# Exploring a minibinder interface on a bacterial lipoprotein

The target, a putative lipoprotein from Alphaproteobacteria (possibly one domain of it): MSIDIPTFLPEDYFDRQLAAFGMFIDRFGTVQRQFRVTIDGRRTDDGFILDEYFVYDDGALETRQWIVTACGDGLYRGECADVLGHATGRLTDNVLSWHYKFNLPMFGRKVTVLFDDVMALQDGSVMVNRAKVSKWGILLGEVLITFRPVS

The starting design, a 68-residue minibinder: MSEYYPPKEKEDREEMVDLLKGMIDPELAKPDTPAGKAFRRYIEGEISTKELLDFIYEERDKFKKENQ

Structure prediction before any mutation:
């Protein structure tokens, strides 16, 4: 029995409602936050749009919207209100990598950080994402998120 | 590597210290502790980011042992 690597087309995968669980683990190994995300994704002519609804472990709520453009040859461009400029995505097989600067609320203030995300599609339409969060080349922590279709 | 070269501006080093303090036990971050003194040396540009982080890891390990 072998493990099959699924075909990943982000425009198709994200054209649905997804549920996600995630956590931020700081560089010292402490789980600082946990959260759930409901994601309403829909395909567009040029890519897809994600409407994200966060519930954090302290009860805080947050909404976020990503507008994603498929640029061809496995390249993607993402736009979000808190992103500086745009996010750059690259799809290779079942892995979509992202690179972007984000204004992240941390410890009562906004902090401009660099995100390097790796999203890997697995069997059963489960997506595993690991994001490295850094500033000035100093790792602050990692975000781990799993996604699955609601139905 | 950026981890070996602290931010050039003092105010950026202060911001990094504030972020790191938010990630450790407040008792370790007090000014008169070994970690508190290391934070001040970092702000003044006297030690590298790597030196600061290595020191904090050591102090966290000591703190955990003392509180078990």
């Amino acid at each position: 029995m072998s493990i099959d690597i699924p075909t990943f087309l982000p425009e198709d995968y994200f054209d649905r409602q997804l549920a996600a669980f995630g956590m931020f683990i700081d560089r010292f190994g402490t789980v600082q936050r946990q959260f759930r995300v409901t994601i309403d994704g829909r395909r567009t002519d040029d890519g897809f749009i994600l409407d994200e609804y966060f519930v954090y472990d302290d009860g805080a709520l947050e909404t976020r919207q990503w507008i994603v453009t498929a640029c061809g040859d496995g390249l993607y461009r993402g736009e979000c209100a808190d992103v500086l400029g745009h996010a750059t995505g690259r799809l290779t097989d079942n892995v979509l990598s992202w690179h972007y600067k984000f204004n992240l609320p941390m410890f009562g203030r906004k902090v401009t950080v660099l995100f390097d995300d790796v999203m890997a599609l697995q069997d059963g339409s489960v997506m595993v994402n690991r994001a490295k969060v850094s500033k000035w080349g100093i790792l602050l922590g990692e975000v781990l998120i799993t996604f699955r279709p609601v139905s | 590597m950026s981890e070996y070269y602290p931010p050039k501006e003092k105010e950026d080093r202060e911001e990094m210290v504030d972020l790191l303090k938010g990630m450790i036990d407040p008792e370790l971050a007090k000014p008169d502790t070994p970690a508190g003194k290391a934070f001040r040396r970092y702000i003044e540009g006297e030690i590298s980011t790597k030196e600061l982080l290595d020191f904090i890891y050591e102090e966290r390990d000591k703190f955990k042992k003392e509180n078990q």

The site combined the target's strand residues Met106, Val111, Ile138 and Leu140 with its loop aromatics Phe28, Phe107 and Trp136. In the starting model, the binder's first and third helices covered this greasy patch, while its N-terminal loop lay near target Trp136. All structures and outcomes here were computed rather than measured, so every verdict on binding is a prediction.

Each mutant was built from and compared with the baseline, the best design up to that point.

## Ser2→Asn/Glu3→Tyr/Tyr42→Trp

Ser2→Asn/Glu3→Tyr/Tyr42→Trp came out ahead in the prediction and became the baseline. Position 3 traded a salt bridge with target Arg27 for packing against target Lys101 and Thr112, and both new loop residues made backbone hydrogen bonds with target Trp136. In helix 2, Trp42 settled against target Ile138, which tyrosine had only grazed. Any of these changes may have helped.

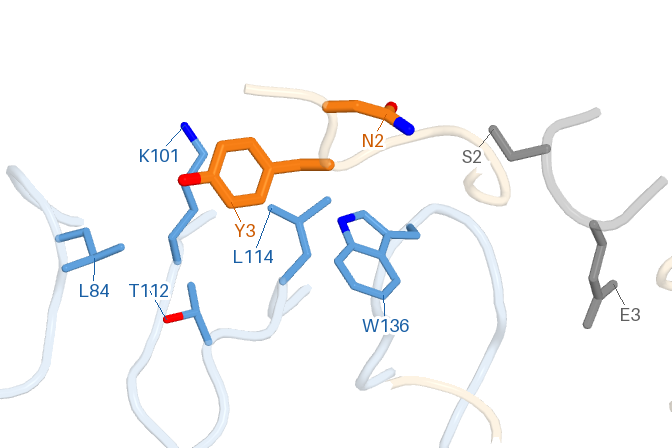
Glu3→Tyr and Ser2→Asn near target Lys101, Thr112 and Trp136, with the old binder laid onto the new pose (old side chains gray, new ones orange, target residues blue). Throughout, dashed lines are the polar contacts of just the one model drawn; only those that persist from model to model count as bonds in the text.

## Tyr3→Ala/Met23→Tyr

Tyr3→Ala/Met23→Tyr was a poorer predicted binder. In helix 1, Tyr23 reached target Phe24, Gln32 and Met106 but gave up methionine's contact with target Leu140. Ala3 lost the ring's packing, and the loop's hydrogen bonds to target Trp136 disappeared, so a looser loop may have contributed.

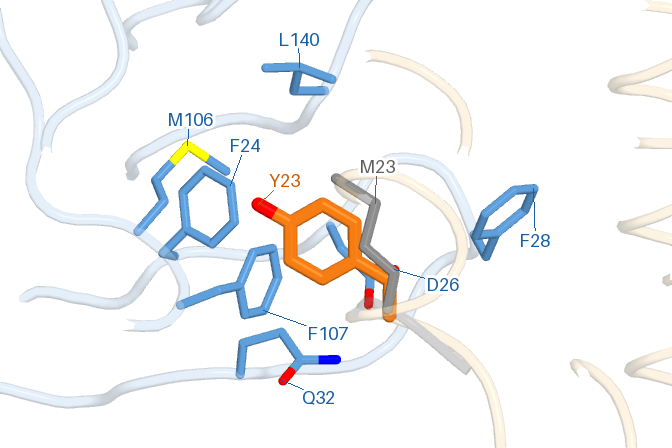
Met23→Tyr among target Phe24, Phe28, Met106, Phe107 and Leu140.

## Asn2→Leu/Tyr3→Trp

The prediction put Asn2→Leu/Tyr3→Trp behind. Trp3 spread over more of the target, including Val113, Leu114 and Lys135, and its backbone hydrogen bond shifted from target Trp136 to Gly137. Those gains perhaps failed to offset the loss of Asn2's hydrogen bond and of binder Tyr4's contact with target Leu114.

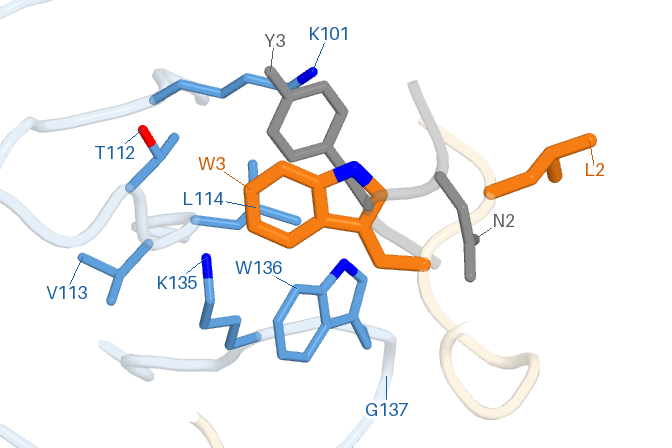
Tyr3→Trp and Asn2→Leu beside target Lys101, Leu114, Trp136 and Gly137.

## Tyr3→Glu/Tyr5→Ser/Thr49→Ser

With Tyr3→Glu/Tyr5→Ser/Thr49→Ser, predicted binding was poorer. Glu3 made a backbone hydrogen bond with target Gly137 but lacked tyrosine's packing, and position 5 stayed marginal. In helix 3, Ser49, a methyl group short of threonine, only brushed target Ile138. Reduced nonpolar contact is a plausible cause.

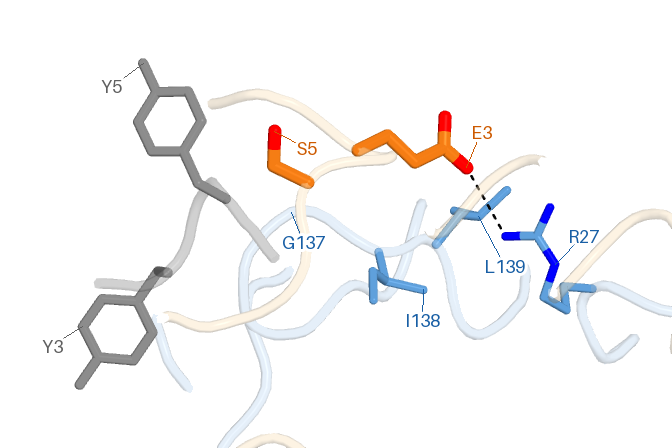
Tyr3→Glu and Tyr5→Ser near target Arg27, Gly137 and Ile138, with the old binder laid onto the new pose.

## Pro7→Glu/Arg60→Thr

Pro7→Glu/Arg60→Thr came out behind in the prediction. The loop's Pro7 had rested on target Trp136, while Arg60 in helix 3 had lain against target Phe28 and hydrogen-bonded to its backbone and to target Thr30. Neither replacement held a lasting contact, and threonine was probably too short to do arginine's job.

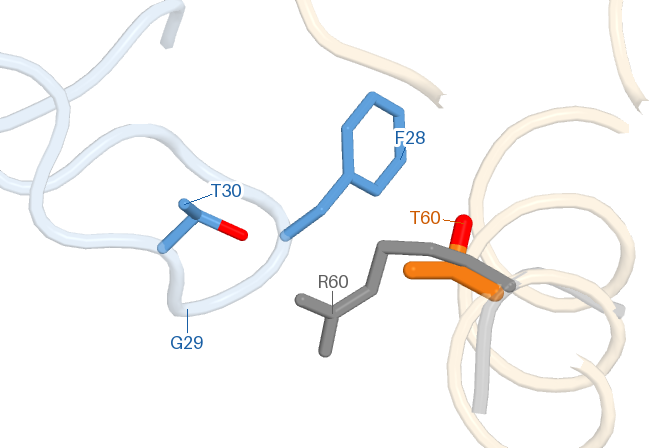
Arg60→Thr opposite target Phe28, Gly29 and Thr30.

## Pro6→Gly/Glu14→Lys

Pro6→Gly/Glu14→Lys was a better predicted binder, and both replacements were carried forward. Glycine, which is flexible and has the backbone NH that proline lacks, formed a backbone hydrogen bond with target Trp136 as binder Asn2 and Tyr3 lost theirs. Position 14 in helix 1 had no lasting target contact before or after, though its charge reversal may also have mattered.

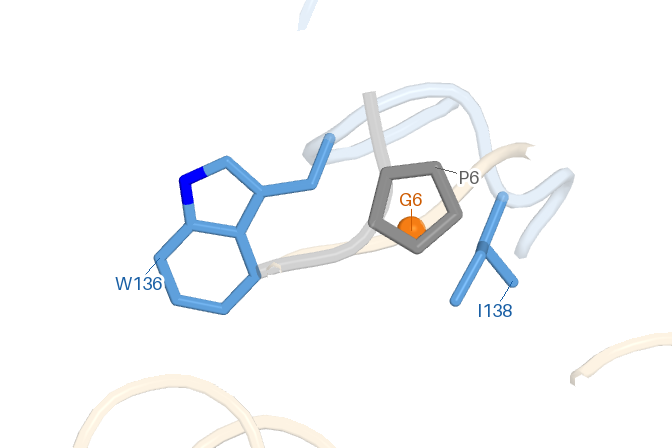
Pro6→Gly beside target Trp136 and Ile138.

## Asp18→Pro/Leu20→Tyr

Asp18→Pro/Leu20→Tyr fell far behind in the prediction, with no reliable placement on the target. Asp18 had only skimmed target Arg109, whereas Leu20 had pressed against target Phe28. Proline could have disrupted helix 1, and tyrosine could have crowded the interface.

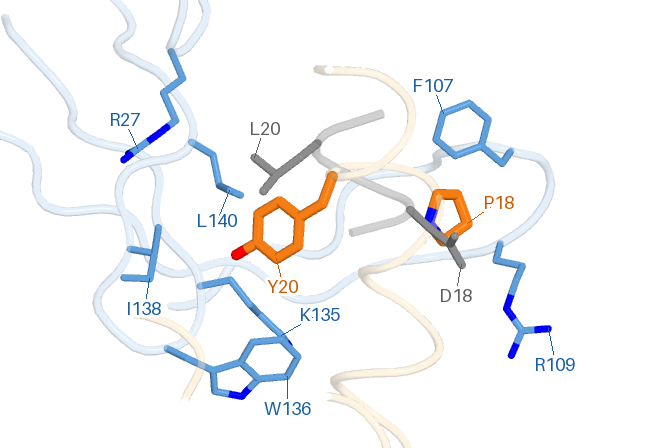
Leu20→Tyr and Asp18→Pro with target Arg27, Phe107, Arg109 and Ile138.

## Asp12→Tyr/Leu53→Tyr

A poorer predicted binder resulted from Asp12→Tyr/Leu53→Tyr, and it sat differently on the target. Position 12 in helix 1 left target Trp136 for Ala19, Thr38 and Val150. Position 53 in helix 3 left target Arg27 for the target's own Tyr53, Phe54 and Leu61. One or both rings may have fitted the original arrangement badly.

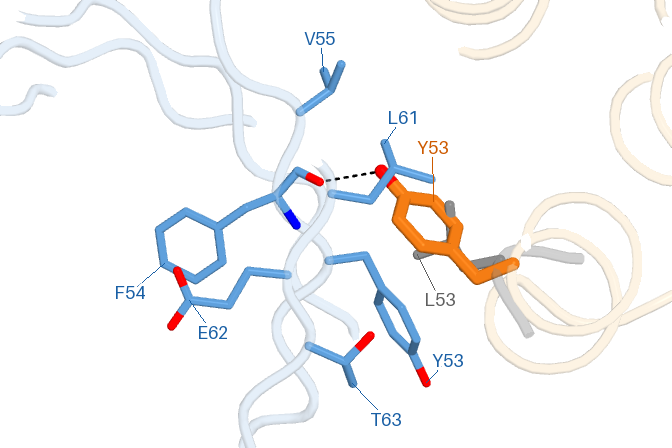
Leu53→Tyr near target Tyr53, Phe54 and Leu61, with the old binder laid onto the new pose.

## Tyr5→Lys/Met16→Glu/Ile56→Phe

Tyr5→Lys/Met16→Glu/Ile56→Phe was a far poorer predicted binder and gave no dependable pose. Tyr5 had touched target Gly137, and Ile56 target Phe28. Met16 in helix 1 had nestled among target Lys135, Trp136, Ile138 and Leu140. Burying a charge there was probably costly, although that replacement was not tested alone.

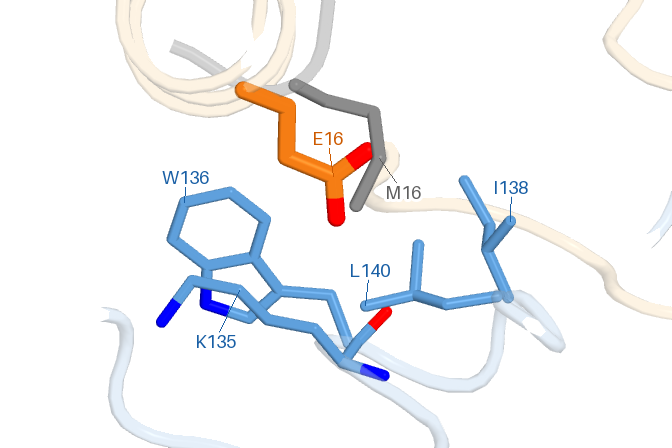
Met16→Glu among target Lys135, Trp136, Ile138 and Leu140, with the mutant laid onto the baseline's pose.

## Asp18→His/Leu20→Met

The prediction placed Asp18→His/Leu20→Met far behind. His18 stayed at the fringe, near target Phe107 and Arg109, while Met20 met target Ile138 instead of Phe28. Leucine's fit against that ring may have mattered, but these modest contact changes do not fully explain so large a drop.

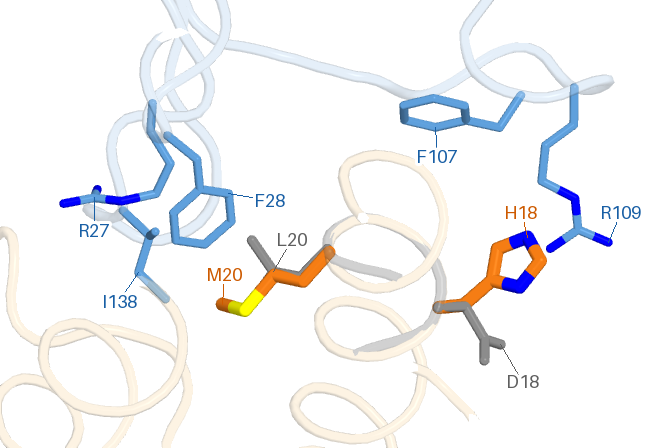
Leu20→Met and Asp18→His with target Phe28, Phe107, Arg109 and Ile138.

## Gly6→Asp/Leu53→Met

Gly6→Asp/Leu53→Met made a much poorer predicted binder whose position was uncertain. Gly6 had bonded to the backbone of target Trp136, and Leu53 had leaned on target Arg27. Aspartate may have restricted the loop, or flexible methionine may have fitted less snugly than leucine.

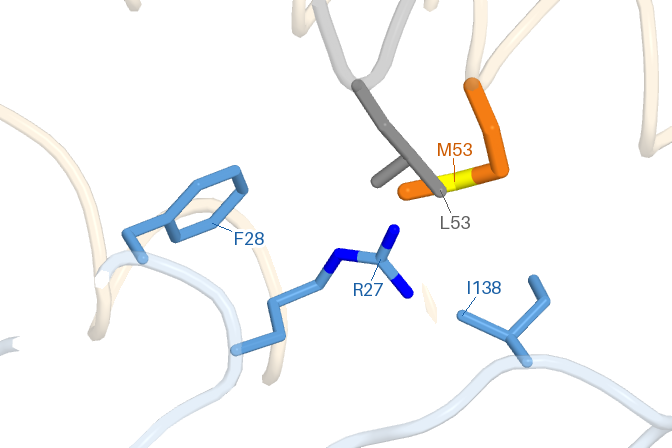
Leu53→Met near target Arg27, Phe28 and Ile138.

## Gly6→Pro/Thr49→Ser

In the prediction, Gly6→Pro/Thr49→Ser trailed the baseline. Restoring proline removed position 6's hydrogen bond with target Trp136, although binder Tyr3 regained its own. Ser49 still sat against target Ile138. Elsewhere, binder Glu15 lost its contact with target Trp136 and binder Arg60 its bond to target Thr30, so the cost may have been spread across the interface.

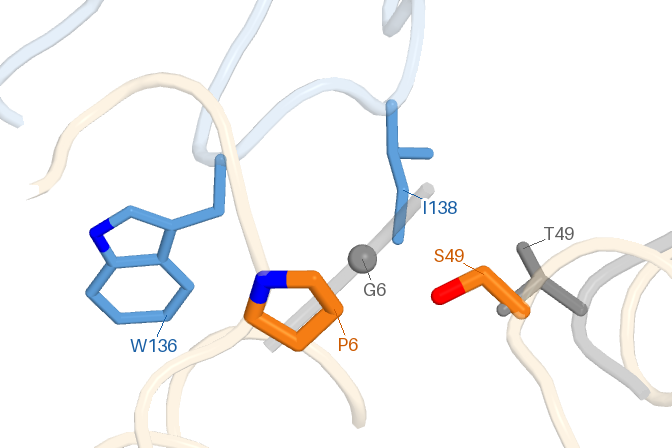
Gly6→Pro and Thr49→Ser beside target Trp136 and Ile138.

## Tyr5→Ala/Asp12→Leu

Tyr5→Ala/Asp12→Leu came out far behind in the prediction, leaving no trustworthy complex to inspect. Tyr5 had lain against target Gly137 and Asp12 against target Trp136. Leucine might seem a natural neighbor for tryptophan, but aspartate may have helped organize the early part of helix 1.

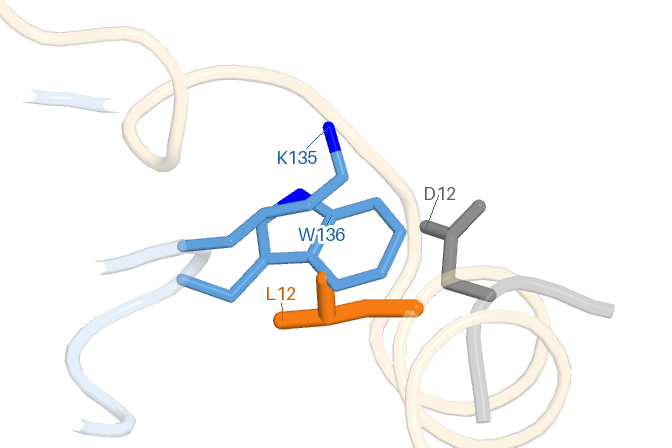
Asp12→Leu near target Lys135 and Trp136, with the mutant laid onto the baseline's pose.

## Tyr4→Lys/Tyr5→Asp

Tyr4→Lys/Tyr5→Asp moved ahead in the prediction and became the baseline. Neither new loop residue held on to the target. Tyr5's contact with target Gly137 vanished, as did binder Gly6's hydrogen bond with target Trp136. The contacts do not explain the gain, though charged side chains may suit an exposed loop.

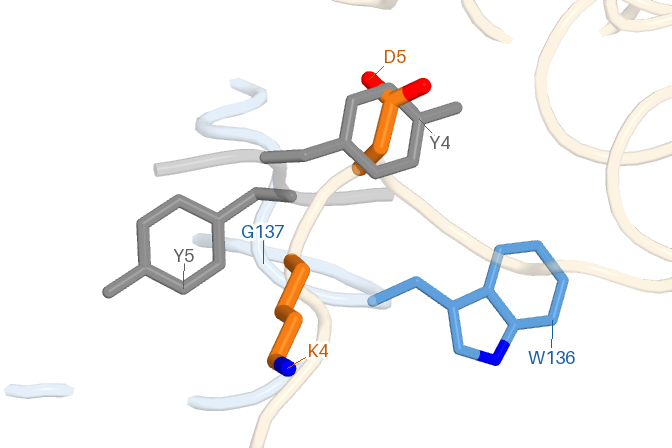
Tyr5→Asp and Tyr4→Lys with target Trp136 and Gly137.

## Asp12→Leu/Met16→Ala

Predicted binding was far poorer for Asp12→Leu/Met16→Ala, which could not be placed reliably. Both original residues had touched target Trp136, and alanine probably could not fill methionine's space beside target Ile138 and Leu140. Leu12 had also appeared in an earlier steep decline, so either replacement could have been responsible.

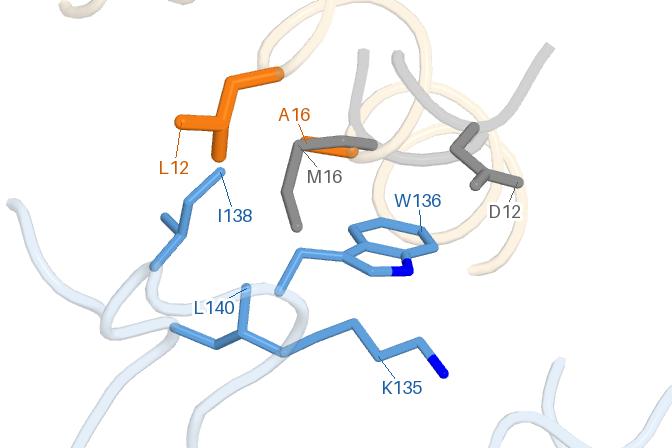
Met16→Ala and Asp12→Leu with target Lys135, Trp136, Ile138 and Leu140.

## Gly6→Phe/Leu19→Lys

Gly6→Phe/Leu19→Lys landed far behind in the prediction, without a convincing pose. Gly6 had lightly touched target Trp136 and Ile138, and Leu19 in helix 1 had covered target Val111. A ring may have crowded the loop, while lysine would bring charge to a nonpolar contact.

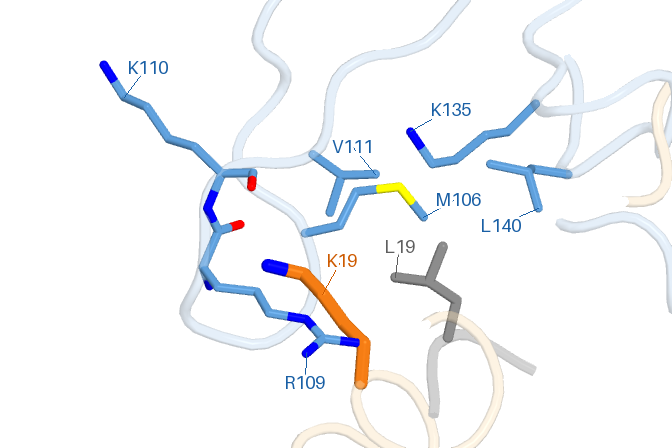
Leu19→Lys near target Met106, Arg109 and Val111, with the mutant laid onto the baseline's pose.

## The resulting design

The best design carried Ser2→Asn/Glu3→Tyr/Tyr4→Lys/Tyr5→Asp/Pro6→Gly/Glu14→Lys/Tyr42→Trp. It was a far better predicted binder than the start, with a confidently modelled interface.

Its sequence: MNYKDGPKEKEDRKEMVDLLKGMIDPELAKPDTPAGKAFRRWIEGEISTKELLDFIYEERDKFKKENQ

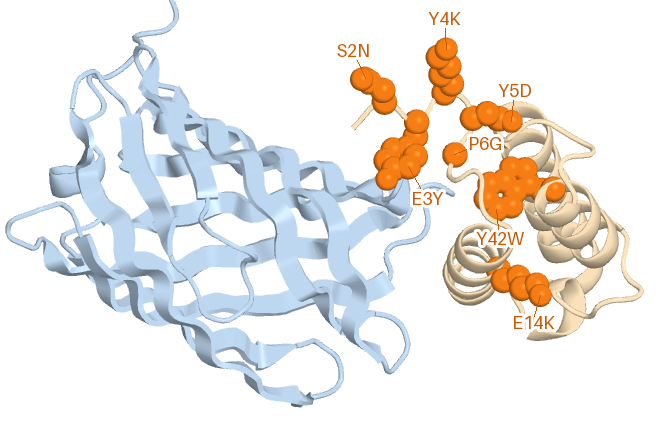
The whole final complex, with the target pale blue, the binder pale orange and side chains that differ from the start as orange spheres.

## What this target wants

The predictions favored a nonpolar face on binder helix 1: Met16 against target Trp136, Ile138 and Leu140, Leu19 on target Val111, and Leu20 and Met23 on target Phe28. Binder Ile24, Ile56 and Tyr57 also surrounded that ring, while Arg60 supplied the reach to hydrogen-bond with its loop. Binder Trp42 and Thr49 covered target Ile138, and binder Leu53 met target Arg27.

Around target Trp136, the favored binder used Tyr3, Pro7, Asp12 and Glu15, with a flexible glycine at position 6. Charged residues suited positions 4, 5 and 14, off the interface.

Because replacements always came in groups, the warnings are inferences. The predictions argued against charge at binder positions 16 and 19, shorter side chains at 16 and 60, greasy or aromatic ones at 12, proline within helix 1, and exchanging the leucines at 20 and 53. They favored preserving the contact faces of helices 1 and 3 while tuning the positions around them.